Computed redesign of a helical minibinder against an antibiotic biosynthesis monooxygenase

The surface the binder covers is a shallow, mixed patch built from helices, a loop and the edge of a strand. Its greasy parts are a phenylalanine, a leucine, several alanines and a pair of prolines. Around them sit acidic side chains, an arginine, and stretches of backbone that can still accept or donate hydrogen bonds. The target is an antibiotic biosynthesis monooxygenase from Solirubrobacterales, and the sequence used may be one domain of it. The binder is a 78-residue minibinder. Every structure here is computed, and so is every verdict on binding: nothing has been measured.

Target sequence: MHELEIIALFTPAEHRAQDVEDVLKAAVTPSRAEPGNVAYAVRRLAGTPTRYAVLERWADDEAFAAHGQTPHIRRLLDRADELLTGPPELLHFAAGEVA
Starting binder sequence: SPAAEFLLNLSPEGQQVSVIVVMAIARARREKRRRGEGDDPTDAEVERIAEKELRKAGLDSPENLAVMRRLVKILLAQ

In the starting model, the binder's second helix does most of the work. Its Gln16 hydrogen-bonds to the target's backbone at Pro88 and Leu90, Val19 and Met23 rest on Leu77 and the prolines, and Arg27 and Arg30 pair with Asp81. The first helix adds Leu7 and Leu8, against the target's Gln69 and Ala65. Each candidate below is compared with the running best, which at the outset is this starting design.

1. The first candidate carries Gln16Val, in the binder's second helix. In this model, the swap appears to leave the binder worse at binding the target, so the starting design stays the running best. Gln16 hydrogen-bonds through its side chain to the target's backbone at Pro88 and Leu90. Val16 still touches Leu90, but its hydrocarbon side chain cannot hydrogen-bond, and that loss probably explains the result. A new contact between the binder's Ala26 and the target's Asp78 does not make up for it.

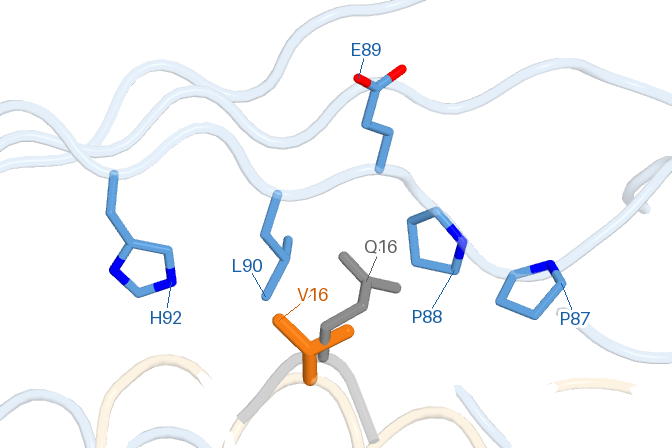
Close-up of Gln16Val, with the old side chain in gray, the new one in orange and the target's Pro87, Pro88, Glu89, Leu90 and His92 in blue. These views use one predicted model apiece and draw its polar contacts as dashes; the discussion ignores those that don't recur across predictions.

2. The next candidate carries Arg27His, further along the same helix. The binder bearing it is predicted to stick to the target as well as the running best, which is kept unchanged. Arg27 lies against the target's Asp81 and forms a salt bridge with it. His27 stays against Asp81 and hydrogen-bonds to it instead. A polar partner for the acid is retained, which may be why little changes.

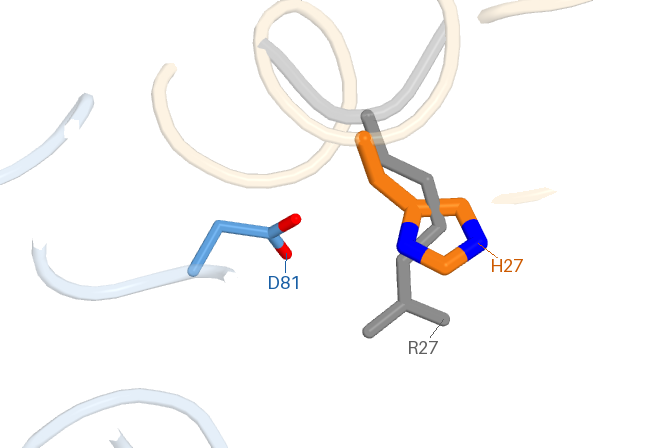
Close-up of Arg27His, with the target's Asp81 drawn.

3. Here the swap is Gln15Lys, on the part of helix 2 that faces the target's Phe64. It is probably indistinguishable from the running best in predicted binding, and it is not carried forward. Lys15 keeps the Phe64 contact, reaches His92 and adds a salt bridge to the target's Asp61. Meanwhile the binder's Leu7 loses its place on Gln69, while Leu8 picks up Asp61. The new charge pair and the lost contact may roughly offset each other.

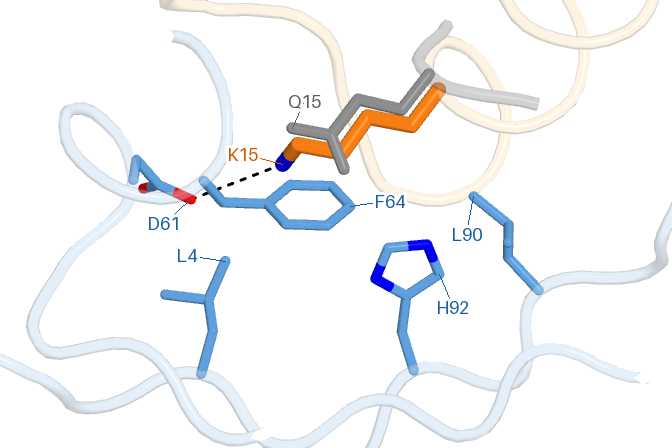
Close-up of Gln15Lys, with the target's Leu4, Asp61, Phe64, Leu90 and His92 drawn.

4. This candidate carries Arg30Lys, near the far end of the interface. In this model, the swap appears to leave the binder worse at binding the target, and the running best stands. Arg30 forms a salt bridge with the target's Asp81. Lys30 has the same positive charge but makes no steady contact with the target. Charge alone, it seems, is not enough here if the side chain does not settle against its partner.

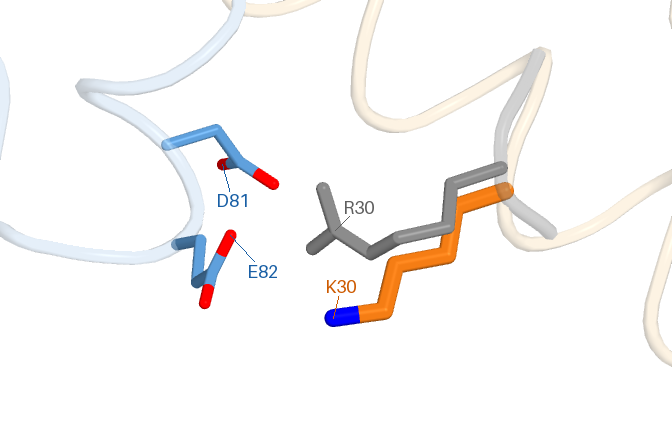
Close-up of Arg30Lys, with the target's Asp81 and Glu82 drawn.

5. Position 16 comes up again, now as Gln16Glu. The binder bearing it is predicted to stick to the target worse than the running best, which therefore remains in place. Glu16 is nearly the same size as Gln16 and still rests on the target's Leu90, yet the hydrogen bonds to the backbone at Pro88 and Leu90 are gone. As with valine, the missing hydrogen bonds are the likeliest reason.

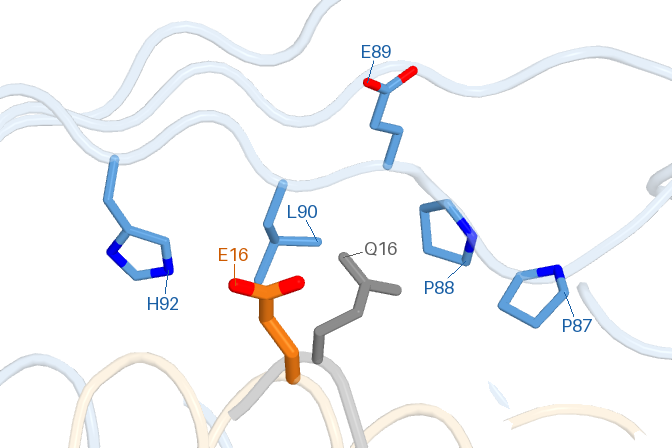
Close-up of Gln16Glu, with the target's Pro87, Pro88, Glu89, Leu90 and His92 drawn.

6. The swap is Ala26Pro, in the middle of helix 2, where Ala26 sits only loosely near the target's Asp78. It is probably much looser than the running best, which is kept. The model does not settle on a reliable way for this variant to dock, so its contacts cannot be read. Proline has no backbone hydrogen to give to a helix and tends to kink one, so the likely damage is to the helix itself rather than to any single contact.

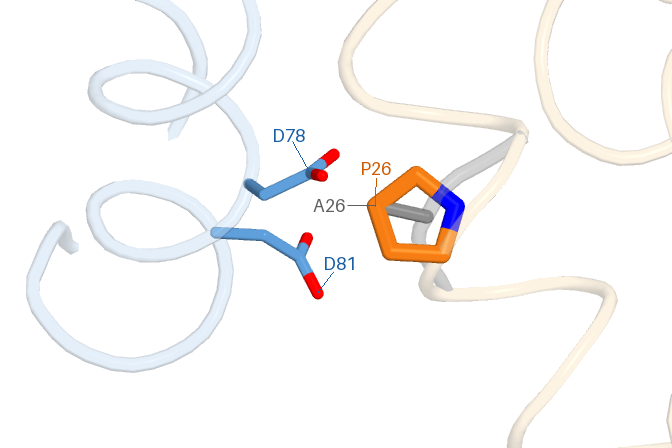
Close-up of Ala26Pro, with the target's Asp78 and Asp81 drawn.

7. This candidate carries Val22Arg, on the face of helix 2 that meets the target's Leu77. In this model, the swap appears to leave the binder better at binding the target, and it becomes the running best. Val22 only rests on Leu77. Arg22 keeps that contact and adds a side-chain hydrogen bond to the target's backbone at Gly68, while the binder's Gln15 gains a contact with His92. A long side chain that is greasy along its length and polar at its tip seems to suit this spot.

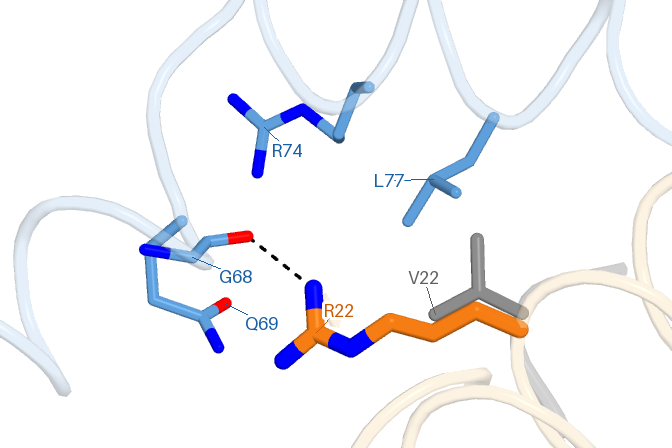
Close-up of Val22Arg, with the target's Gly68, Gln69, Arg74 and Leu77 drawn.

8. Added to Arg22, the next swap is Ser18Tyr, one helical turn earlier. The binder bearing both is predicted to stick to the target better than the running best, and it takes over that role. Ser18 has no steady partner. Tyr18 lies on the target's Gly68 and Gln69 and hydrogen-bonds to the backbone at Gly68. Arg22 gives up its own hydrogen bond there and moves against Arg74, a neighbor of like charge, which is not ideal. The large, partly polar tyrosine ring probably more than repays that cost.

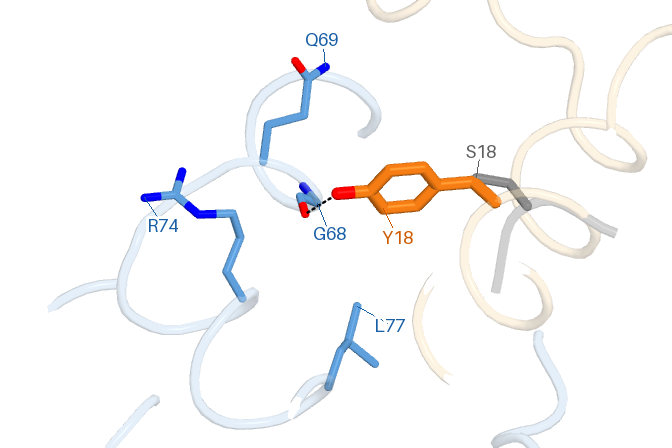
Close-up of Ser18Tyr, with the target's Gly68, Gln69, Arg74 and Leu77 drawn.

9. The same position is now changed by Tyr18Thr. This candidate is probably much looser than the running best, so Tyr18 stays. Thr18 has no steady contact with the target, and the binder's Leu8 also loses Ala66. Arg22 recovers its hydrogen bond to the backbone at Gly68, but that does not rescue the design. Threonine can hydrogen-bond too, so its small size is the more likely problem.

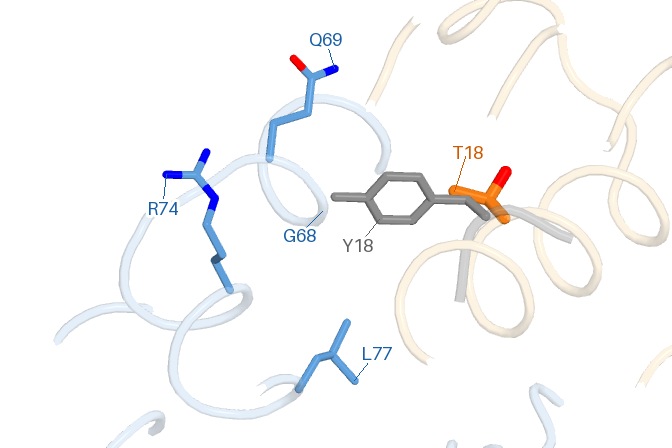
Close-up of Tyr18Thr, with the target's Gly68, Gln69, Arg74 and Leu77 drawn.

10. Attention moves to the first helix with Leu7Gln. In this model, the swap appears to leave the binder worse at binding the target, and the running best is unchanged. Leu7 rests against the target's Gln69. Gln7 finds no steady partner, and neighboring Leu8 loses Ala66. Replacing a greasy side chain with a polar one that gains no hydrogen bond is a plausible cause.

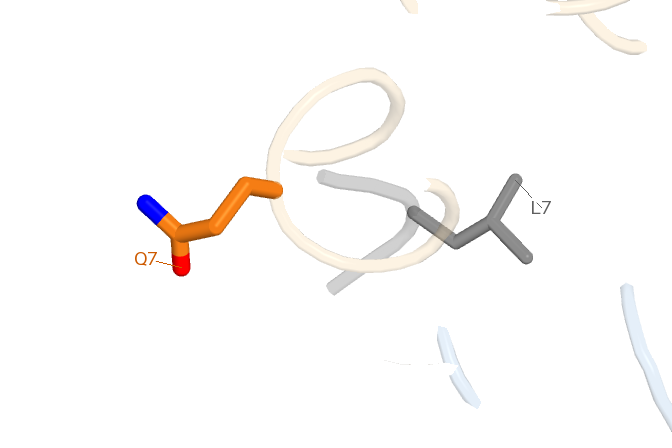
Close-up of Leu7Gln, with the old binder laid onto the new pose and no target residue close enough to be drawn.

11. This candidate carries Arg27Glu, at the position that faces the target's Asp81. The binder bearing it is predicted to stick to the target far worse than the running best, which keeps its arginine. No trustworthy docked arrangement emerges, so there are no new contacts to interpret. The simplest inference is repulsion: a negative side chain now faces an acid where a positive one formed a salt bridge.

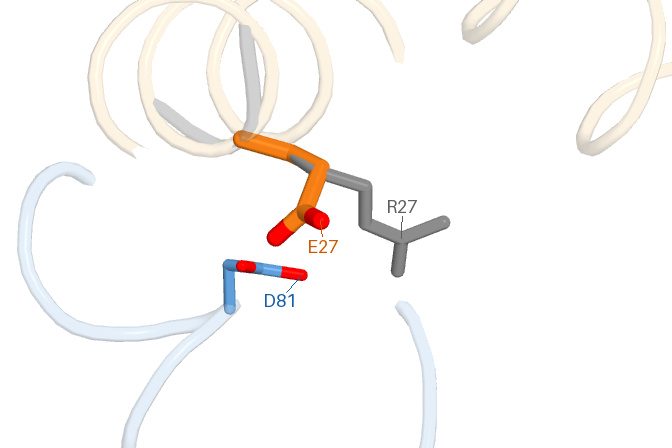
Close-up of Arg27Glu, with the variant laid onto the earlier design's pose and the target's Asp81 drawn.

12. Leu7 is replaced again, this time by Leu7Arg. The swap is probably looser than the running best, which carries on as before. The contact changes match those of glutamine: Arg7 has no steady partner, the hold on the target's Gln69 is lost, and Leu8 comes off Ala66. A positive charge seems to find nothing useful here, and the greasy contact is missed.

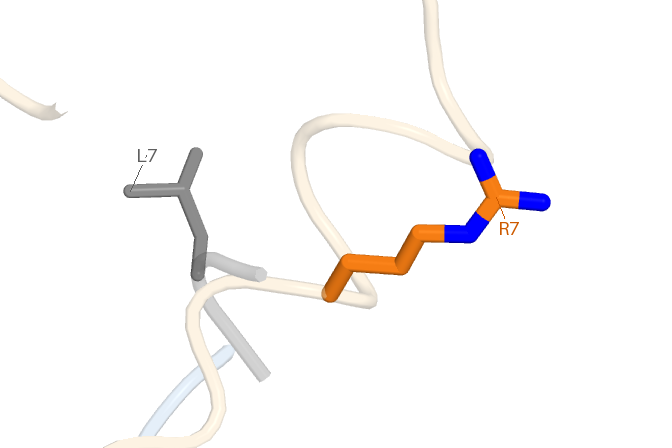
Close-up of Leu7Arg, with the old binder laid onto the new pose and no target residue close enough to be drawn.

13. One residue along, the swap is Leu8Gln. In this model, it appears to leave the binder no better or worse at binding the target, so the running best is retained. Leu8 rests on the target's Glu62, Ala65 and Ala66, whereas Gln8 only grazes them. The looser fit would suggest a penalty, and the contacts do not explain why none appears.

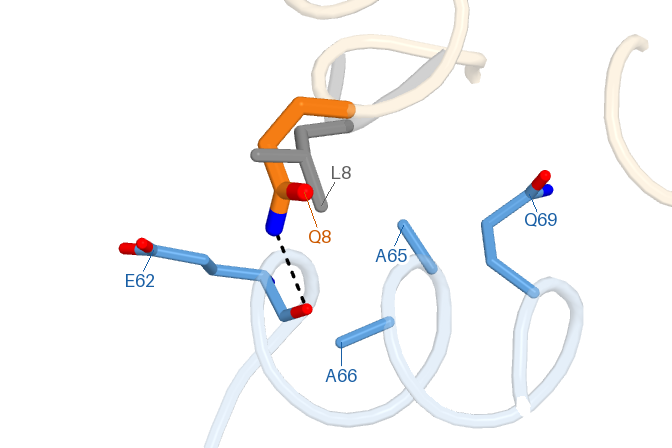
Close-up of Leu8Gln, with the target's Glu62, Ala65, Ala66 and Gln69 drawn.

14. Position 18 returns as Tyr18Asn. The binder bearing it is predicted to stick to the target worse than the running best, and Tyr18 is kept. Asn18 has no steady contact, Leu7 and Leu8 lose Gln69 and Ala66, and Arg22 leaves Arg74. Arg22 does regain its hydrogen bond to the backbone at Gly68, and Met23 touches Pro88, without making up the difference. Like threonine, asparagine is polar but probably too small to replace tyrosine's broad ring.

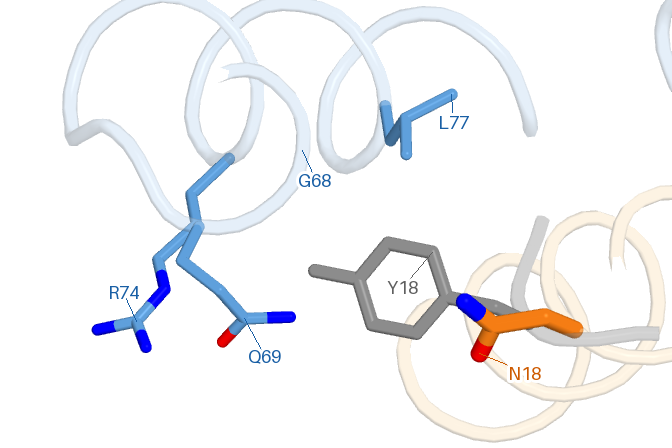
Close-up of Tyr18Asn, with the target's Gly68, Gln69, Arg74 and Leu77 drawn.

15. The swap is Gln15Trp, opposite the target's Phe64. It is probably indistinguishable from the running best in predicted binding, and it is not carried forward. Trp15 covers Phe64, Ala65 and His92, more than Gln15 does. Elsewhere, though, Leu8 loses Ala66, Met23 loses Gly86 and Glu53 loses Pro87. The bulk of tryptophan may gain locally while costing contacts around it.

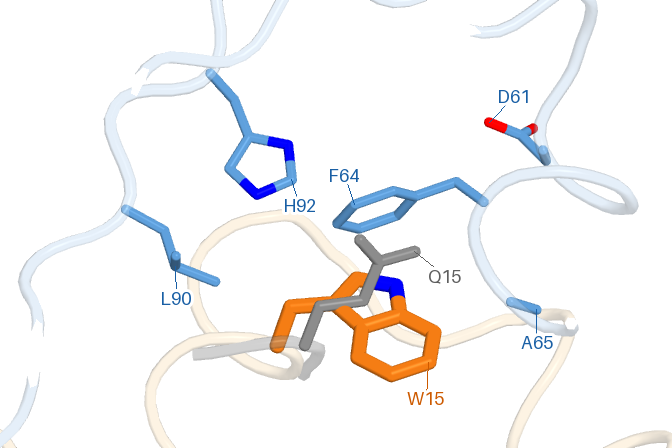
Close-up of Gln15Trp, with the target's Asp61, Phe64, Ala65, Leu90 and His92 drawn.

16. At the same position, this candidate carries Gln15Met. In this model, the swap appears to leave the binder better at binding the target, and it becomes the running best. Met15 rests on the target's Phe64 and Ala65. Pro12 of the binder also gains Leu4 and Asp61, and Gln16 gains Leu90, at the cost of Leu8's contact with Glu62. A flexible, greasy side chain of moderate size probably suits this nonpolar patch.

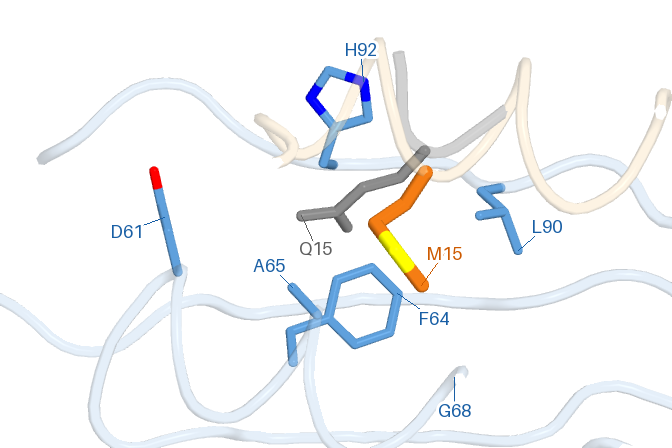
Close-up of Gln15Met, with the target's Asp61, Phe64, Ala65, Gly68, Leu90 and His92 drawn.

17. Next comes Arg27Gln, again facing the target's Asp81. The binder bearing it is predicted to stick to the target far worse than the running best, which keeps Arg27. Gln27 still lies against Asp81, but the salt bridge is gone. Since the contact itself survives, the loss of positive charge is the likely culprit.

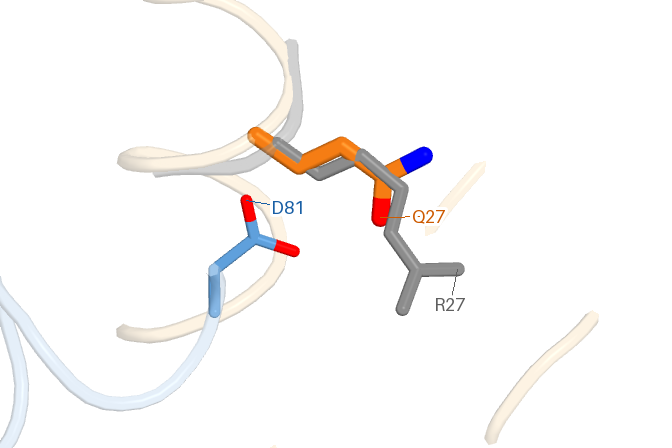
Close-up of Arg27Gln, with the target's Asp81 drawn.

18. The swap here is Met15Ala, which trims the methionine at position 15. It is probably looser than the running best, so Met15 stays. Ala15 only brushes the target's Phe64, Leu90 and His92, and Pro12 loses both Leu4 and Asp61. A new contact between Ala26 and Asp78 does not compensate. Alanine is greasy but short, so lost reach is the likely reason.

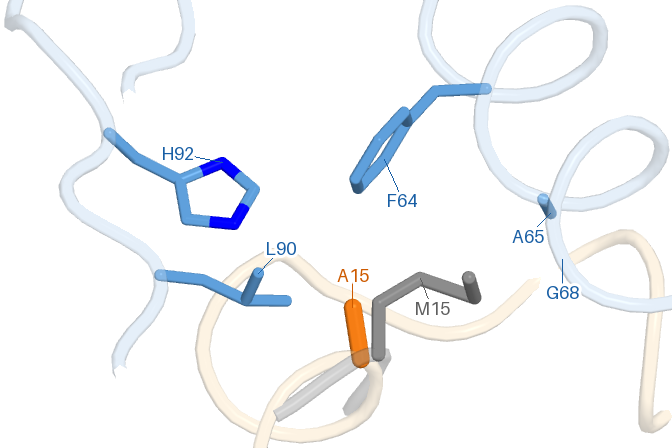
Close-up of Met15Ala, with the target's Phe64, Ala65, Gly68, Leu90 and His92 drawn.

The overall best is therefore the starting design with Val22Arg, Ser18Tyr and Gln15Met, and it is predicted to bind far better than the start. In its model, Arg22 also forms a salt bridge with the target's Asp78.

Final binder sequence: SPAAEFLLNLSPEGMQVYVIVRMAIARARREKRRRGEGDDPTDAEVERIAEKELRKAGLDSPENLAVMRRLVKILLAQ

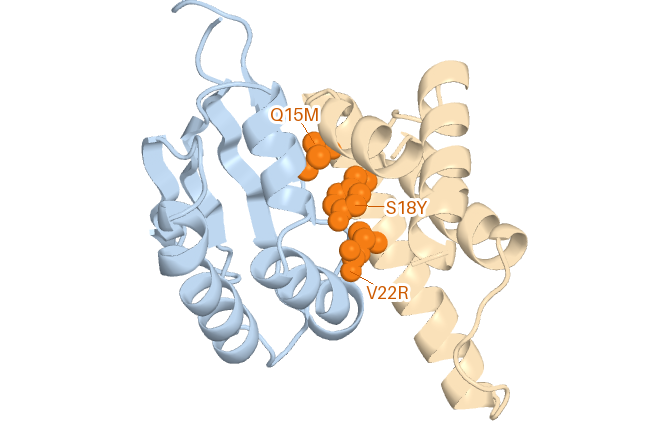
The whole final complex, with the target in pale blue, the binder in pale orange and the side chains that differ from the start as orange spheres.

What this target wants, as far as the predictions go, is a second helix that combines greasy contact with well-placed polar groups. At position 15, they favor methionine against Phe64 and Ala65; lysine and tryptophan merely match glutamine, and alanine falls short of methionine. Position 16 favors glutamine, whose side chain hydrogen-bonds to the backbone at Pro88 and Leu90. Position 18 favors tyrosine over serine, threonine and asparagine, which points to size as well as polarity. At position 22, arginine is favored over valine.

Facing Asp81, position 27 favors arginine, with histidine an apparent equal in the starting design, while glutamine and glutamate are strongly disfavored. Position 30 favors arginine over lysine. On the first helix, position 7 favors leucine over the polar glutamine and arginine, whereas position 8 seems to tolerate glutamine. The predictions also advise against proline at position 26, inside the helix, against a negative charge facing Asp81, and against small side chains where Tyr18 and Met15 sit.